Substitutions in a minibinder against a GIY-YIG nuclease

The target is a GIY-YIG nuclease family protein from a Candidatus Helarchaeota archaeon.

Target sequence: MTQGVYALIIENGNEKHLQIGKLGNFLFIKGLYVYIGSALGRTSTSLEHRLKRHLSSVKKKLFWHIDFFLNSNEVEVFALIFSQTSERKECELAYAVSQIETAQILVRRFGASDCACLSHLYYFSIQENELIDLIKSAFSKLNLKPILQNQKVS

Starting binder sequence: QPTVTEEEYARAKRIDRELDDRVHRAGQESPEAEARADAEYRRFERLIDEGSDAEKLEYLARQ

Co-folded model of the target and the binder:
Amino acid sequence: MTQGVYALIIENGNEKHLQIGKLGNFLFIKGLYVYIGSALGRTSTSLEHRLKRHLSSVKKKLFWHIDFFLNSNEVEVFALIFSQTSERKECELAYAVSQIETAQILVRRFGASDCACLSHLYYFSIQENELIDLIKSAFSKLNLKPILQNQKVS
Amino acid sequence: QPTVTEEEYARAKRIDRELDDRVHRAGQESPEAEARADAEYRRFERLIDEGSDAEKLEYLARQ
């Protein structure tokens, strides 16, 4: 079981409008997205459990902002980048990702209700391999060892 | 669509983080403490995933 911070690398296959809870209705353009989260527990709050919940085929009610996005048409997680740490580094990682030149915020305050970050979801119009390298660099700037786990065959 | 407000969402986010921290700390104390904290998190997770809006509001109001 793994404790740490993570980045979900998400592909949105089509442009669409989505209602994100009571946050609002937003245009999600086609391309790549990065969602930043953390999991510091060892059992039900472990990284493995949270990823499993995000990717589960078992029906559940949509509640967290990320639930609405991942449940929408042609949206899938194709890679996970994470680092083992017992420190709560989610906000620092979100900030580091926000500083990537090509990062854009399409939905302000996405997943960021309990920290000062502008968003935990960032849009990128660059290619997969370039994005993965930039996200790994963001982890490294925080002295976090990035571990990549691909979810699809390239 | 969910009917919870942004304030209720923020409270749920805070509780999720606090329960996560509690499981972490309890794990450093004993397996029994960790199991108790984990059961509390599982109850919260089930409420979020399966509960009605009324059940969620009642829970969040008590925190």

All structures and binding effects here are model predictions, and experiments might show something different.

Step 1 makes E45V in the binder's second helix, and predicted affinity is about unchanged. The glutamate hydrogen-bonds to target H49 and rests against it, while valine makes no lasting target contact. That hydrogen bond appears dispensable, perhaps because water serves an exposed polar pair nearly as well. The starting sequence remains the working design.

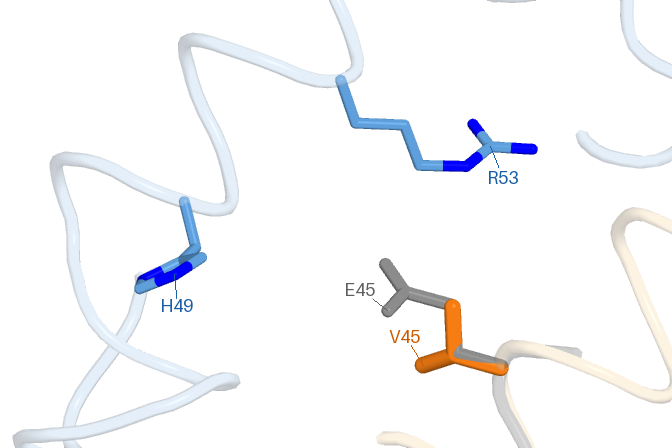
E45V beside target H49 and R53, with the old side chain gray, the new one orange and target residues blue. The close-ups each come from a single predicted structure, whose polar contacts are dashed; some don't hold up in repeat predictions, and the text doesn't count them.

Step 2, Q1N, also leaves predicted binding where it was. Neither amide side chain holds a contact with the target from the binder's N-terminal loop, so shortening it has little to disturb. Q1 stays.

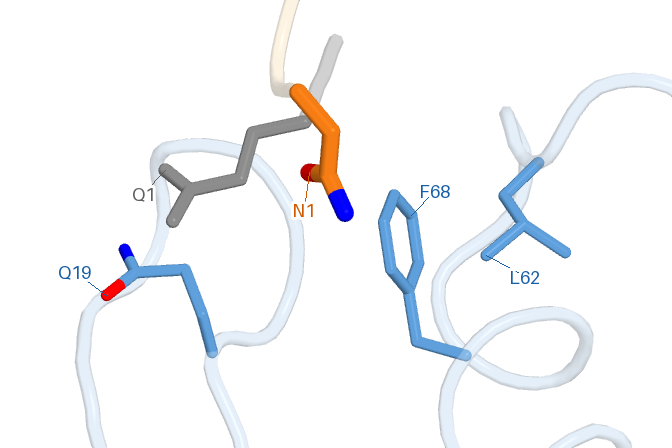
Q1N with target Q19, L62 and F68.

Step 3 puts D20N in the first helix, and the variant is roughly level with the working design. The aspartate hydrogen-bonds to target T45 and the backbone of target L40 and G41, and forms a salt bridge with target R88. Neutral asparagine only packs against T45, and binder H24 loses its bond to the L40 backbone as well. The contacts do not explain why so much can go at so little cost. D20 is retained.

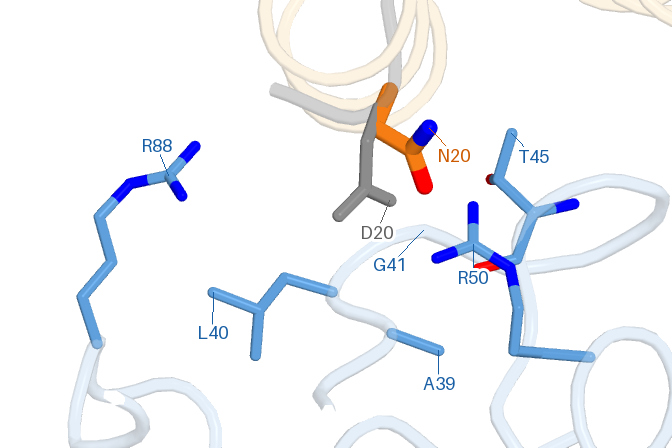
D20N among target A39, L40, G41, T45, R50 and R88.

In step 4, R42K in the second helix makes no appreciable difference to predicted affinity. The binder's arginine only grazes target S44, and lysine settles against it more fully. The swap preserves a long, positive side chain at the edge of the interface, which probably accounts for the tie. It is not kept.

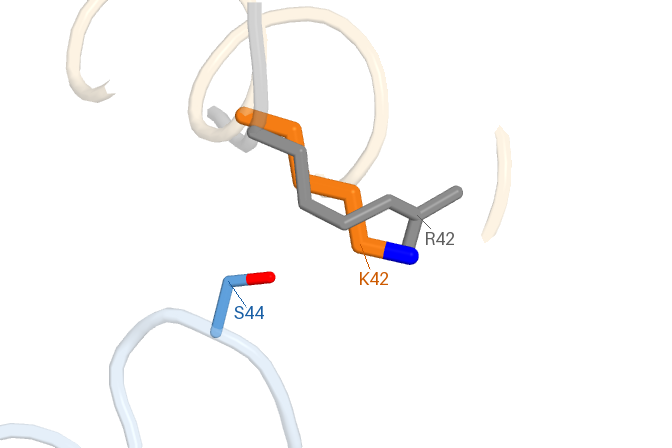
R42K next to target S44.

With A12E in step 5, predicted affinity falls sharply. The alanine, in the first helix, sits against target F63 and W64, and with glutamate the model cannot place the binder reliably. A carboxylate pressed onto these aromatic rings would shed water without finding a compensating charge, a likely cause of the drop. The substitution is discarded.

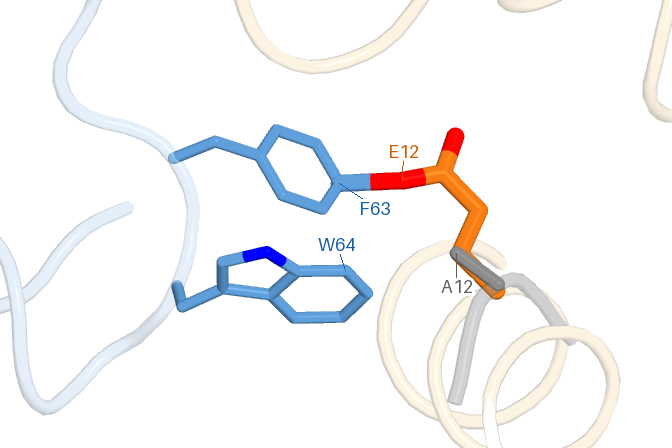
A12E at target F63 and W64.

Step 6 reverses a charge early in the first helix with E6R, and predicted binding holds about steady. The glutamate lies against target K22 and L23 and hydrogen-bonds to the L23 backbone. Arginine gives these up and comes near the like charge of target R109, while binder R17 gains a backbone hydrogen bond with target R88. The changes may offset each other, or this position may simply contribute little. E6 stays.

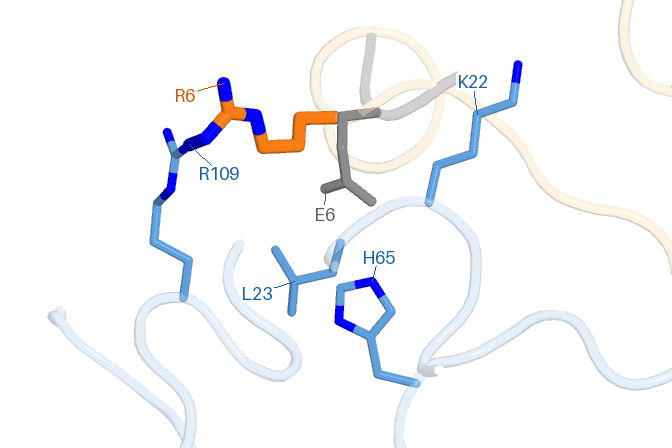
E6R with target K22, L23, H65 and R109.

Step 7, V23G in the first helix, gives a much poorer predicted binder. The valine only brushes target G41, R42, T43 and T45, yet without it no dependable binding arrangement emerges. Such light contacts hardly explain the size of the effect. Glycine favors helices poorly and leaves a gap where the side chain was, so the loss may lie in the shape the binder presents to this target loop. V23 is retained.

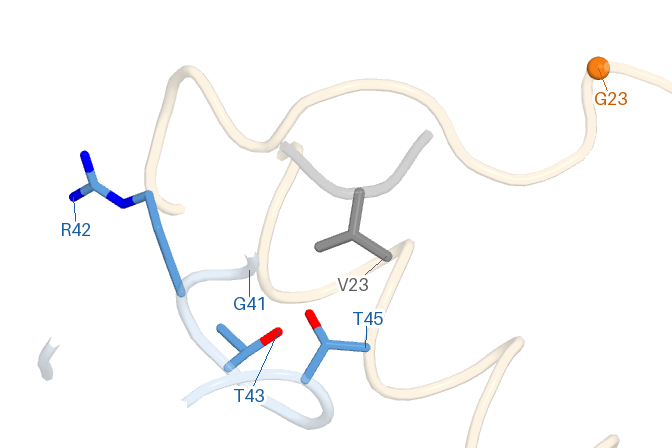
V23G, laid onto the earlier design's pose, near target G41, R42, T43 and T45.

Step 8 tries H24L, further along the same helix, with essentially no change in predicted affinity. The histidine hydrogen-bonds to target Q3 and the backbone of target L40. Leucine instead packs against L40 and target S86. Nonpolar contact seems to make up for the hydrogen bonds without exceeding them, and the working design is still the starting sequence.

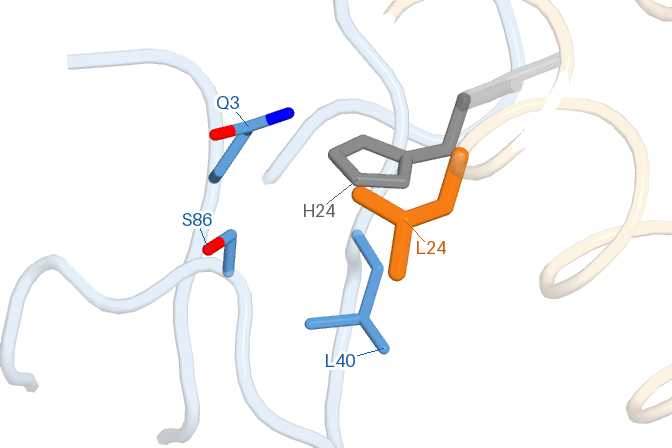
H24L with target Q3, L40 and S86.

Step 9, D21Y in the first helix, is predicted to strengthen binding. The aspartate forms a salt bridge with target R88, whereas tyrosine packs against that arginine. An aromatic ring offers a broad face to an arginine's chain and flat guanidinium group, which may be worth more than an exposed ion pair. The rest of the helix adjusts too: binder K13 and R17 gain hydrogen bonds to target Y35 and S113, respectively, while binder E6 loses its bond to the target L23 backbone. D21Y enters the working design.

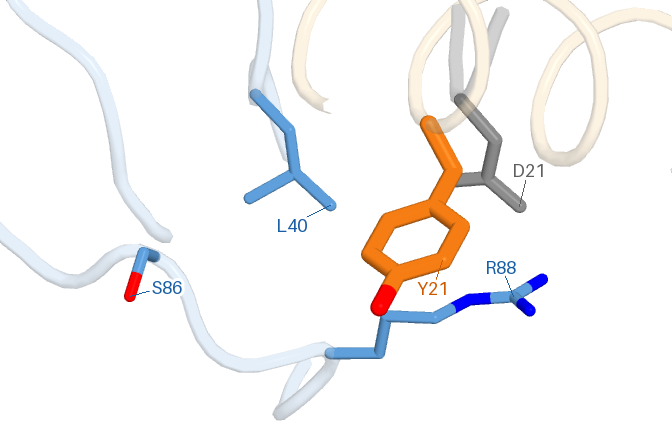
D21Y with target L40, S86 and R88.

Step 10 introduces I48E in the second helix, and the result is far inferior by the score. The isoleucine packs against target F63 and W64, the same rings that binder A12 meets, and the glutamate variant has no trustworthy docked structure. As in step 5, the likely problem is a charge placed on a hydrophobic patch. I48 stays.

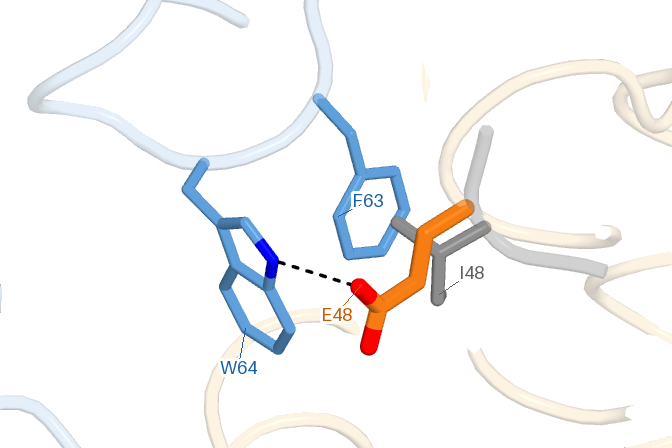
I48E at target F63 and W64.

In step 11, A12S lowers predicted affinity. Serine touches target F63 and W64 just as alanine does, so the partners are unchanged and the difference probably lies in the chemistry. A hydroxyl is less suited than a methyl group to the aromatic surface, and serine is also the poorer helix former. The penalty is milder than with glutamate, but the substitution is dropped.

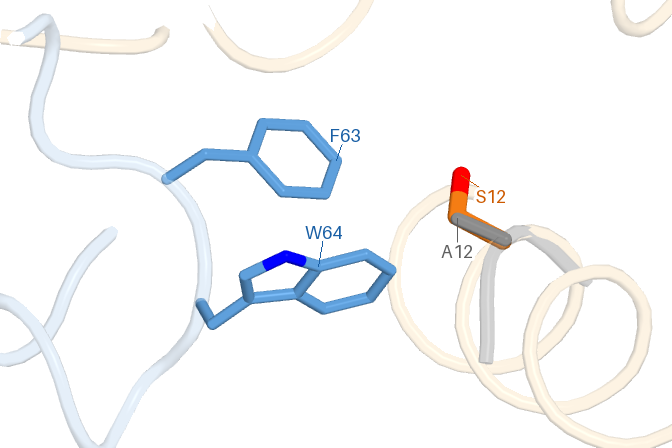
A12S against target F63 and W64.

Step 12, H24M, yields a better predicted binder. In the working design the histidine now packs on target L40 and S86, besides hydrogen-bonding to target Q3 and the L40 backbone. Methionine keeps the packing and forgoes the hydrogen bonds, and binder E34 gains contact with target R42. Leucine reached the same partners in step 8 without a gain, so the longer, more flexible methionine may fit this surface better. That comparison is imperfect, since leucine was tried before Y21 was present. H24M joins D21Y in the working design.

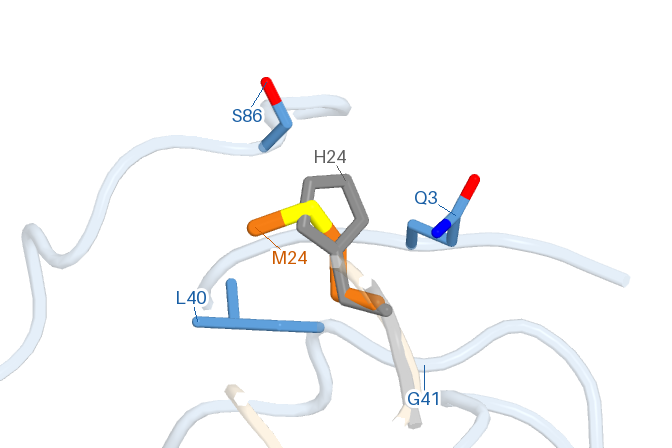
H24M with target Q3, L40, G41 and S86.

Step 13 makes Y41E in the second helix and is predicted to weaken binding greatly. The tyrosine lies across target S44 and T45 and hydrogen-bonds to target R50. Glutamate still touches T45, adds a hydrogen bond to it and forms a salt bridge with R50, but no longer covers S44. Binder K13, R17 and D20 each lose a hydrogen bond, though binder E6 gains contacts. The new polar pairings apparently cannot replace the ring, which may both fill space and steady the neighboring helix. Y41 is retained.

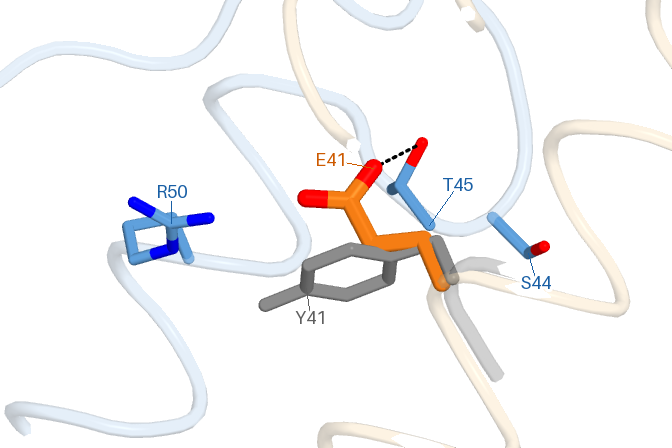
Y41E with target S44, T45 and R50.

Predicted affinity rises in step 14, with A12L. Leucine meets the same target residues as alanine, F63 and W64, and binder T3 picks up contact with target K22. The larger hydrocarbon side chain presumably covers more of the rings. This fits the whole series at position 12, where leucine leads alanine, polar serine trails it and charged glutamate comes last. The working design now carries A12L, D21Y and H24M.

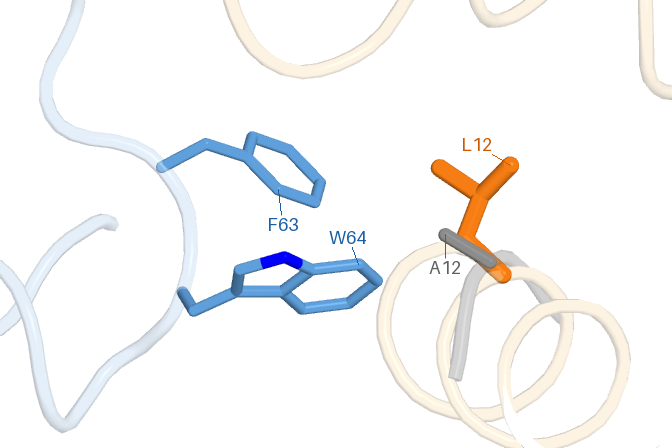
A12L against target F63 and W64.

Step 15 restores the original residue with Y21D, and the variant is inferior by the score. The salt bridge to target R88 returns in place of the tyrosine's packing. Contacts also shift along the first helix, with binder L12 losing target W64 while binder Y9 and A10 gain target S113. The preference for the ring seen in step 9 thus holds with L12 and M24 present, and Y21 stays.

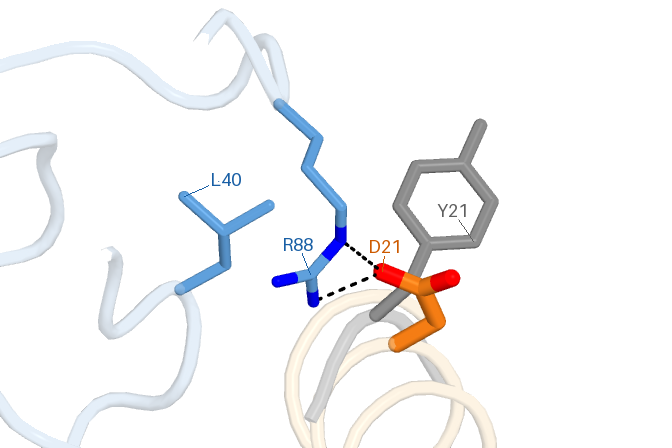
Y21D with target L40 and R88.

Step 16 places A10D in the first helix, and predicted affinity scarcely moves. The alanine is in only marginal contact with target R109 and A112. Aspartate makes a salt bridge with R109, and binder Y9 gains a hydrogen bond to target H65. An ion pair at the rim may do little more than repay the cost of taking its charges out of water. The working design keeps A10.

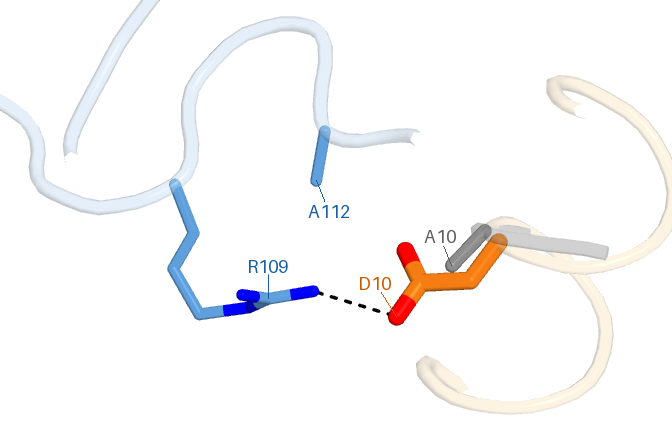
A10D near target R109 and A112.

Step 17, Y41Q, is predicted to weaken binding by a wide margin. Glutamine maintains none of the tyrosine's contacts with target S44, T45 and R50. The first helix changes its grip as well, with binder L12 leaving target W64 and binder R17 losing its hydrogen bond to target S113. Since a neutral replacement fares poorly too, the drop in step 13 is unlikely to be a matter of charge alone, and the missing ring is the common factor. Y41 stays.

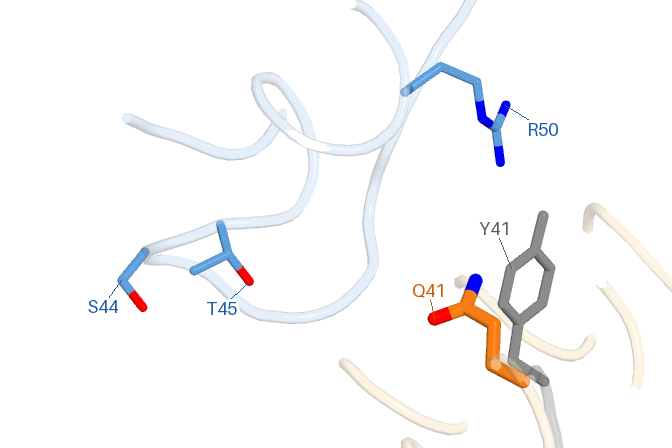
Y41Q with target S44, T45 and R50.

Step 18 brings D38Y to the second helix, and predicted affinity drops steeply. The aspartate hydrogen-bonds to target T43 and S44, including the S44 backbone, while tyrosine finds no stable contact. Binder L12 and R17 suffer the same losses as in step 17. A short carboxylate seems well matched to the hydroxyl and backbone groups of this loop, and a bulky ring cannot take the same geometry. The exchange that helps at position 21 is therefore specific to its surroundings. D38 is retained.

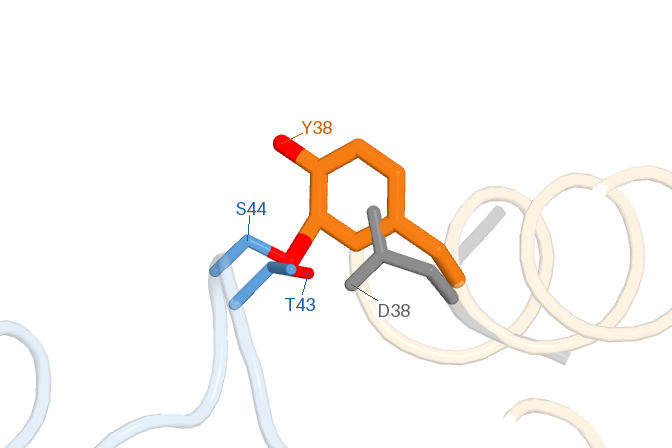
D38Y beside target T43 and S44.

Step 19 reverts M24H and gives a poorer predicted binder. Histidine packs on target L40 and S86 as methionine does, and recovers its hydrogen bond to target Q3. That bond evidently does not compensate, supporting the inference from step 12 that methionine fits this surface better. M24 stays.

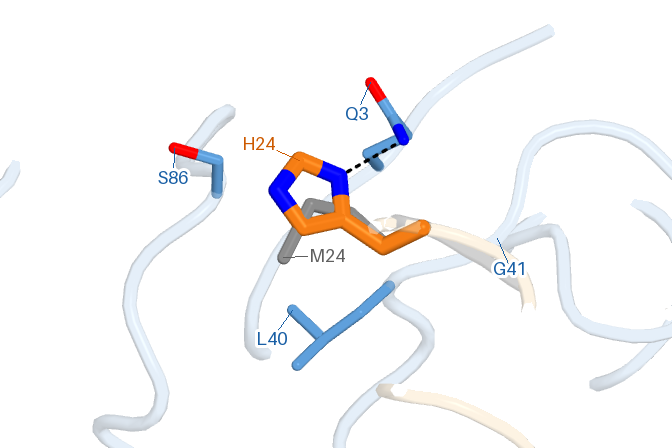
M24H with target Q3, L40, G41 and S86.

The best design overall is the one from step 14, carrying A12L, D21Y and H24M. Its predicted binding is much stronger than that of the starting design, and its interface is modelled with confidence.

Final binder sequence: QPTVTEEEYARLKRIDRELDYRVMRAGQESPEAEARADAEYRRFERLIDEGSDAEKLEYLARQ

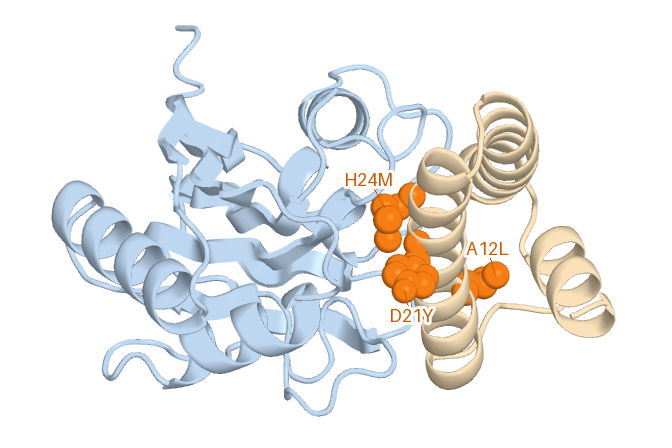
The final complex, with the target pale blue, the binder pale orange and the side chains that differ from the start as orange spheres.

The predictions favor a binder that covers target F63 and W64 with nonpolar side chains, especially leucine at position 12 and isoleucine at 48. Binder V4, Y9, F44 and K56 also touch this patch, though their contributions are untested. Along the first helix, the predictions prefer tyrosine at 21 against target R88 and methionine at 24 against target L40 and S86. The target loop from G41 to T45 is best served by keeping binder V23, the short hydrogen-bonding D38 and the ring of Y41, which also reaches target R50.

The changes to avoid, by these predictions, are a charge at binder position 12 or 48, a hydroxyl at 12, glycine at 23, a bulky ring at 38 and a flexible polar residue in place of Y41. Binder positions 1, 6, 10, 20, 42 and 45 tolerate the substitutions tried. An added salt bridge or hydrogen bond does not by itself raise predicted affinity here, and every gain comes from a larger or less polar side chain fitted against a surface the binder already reaches.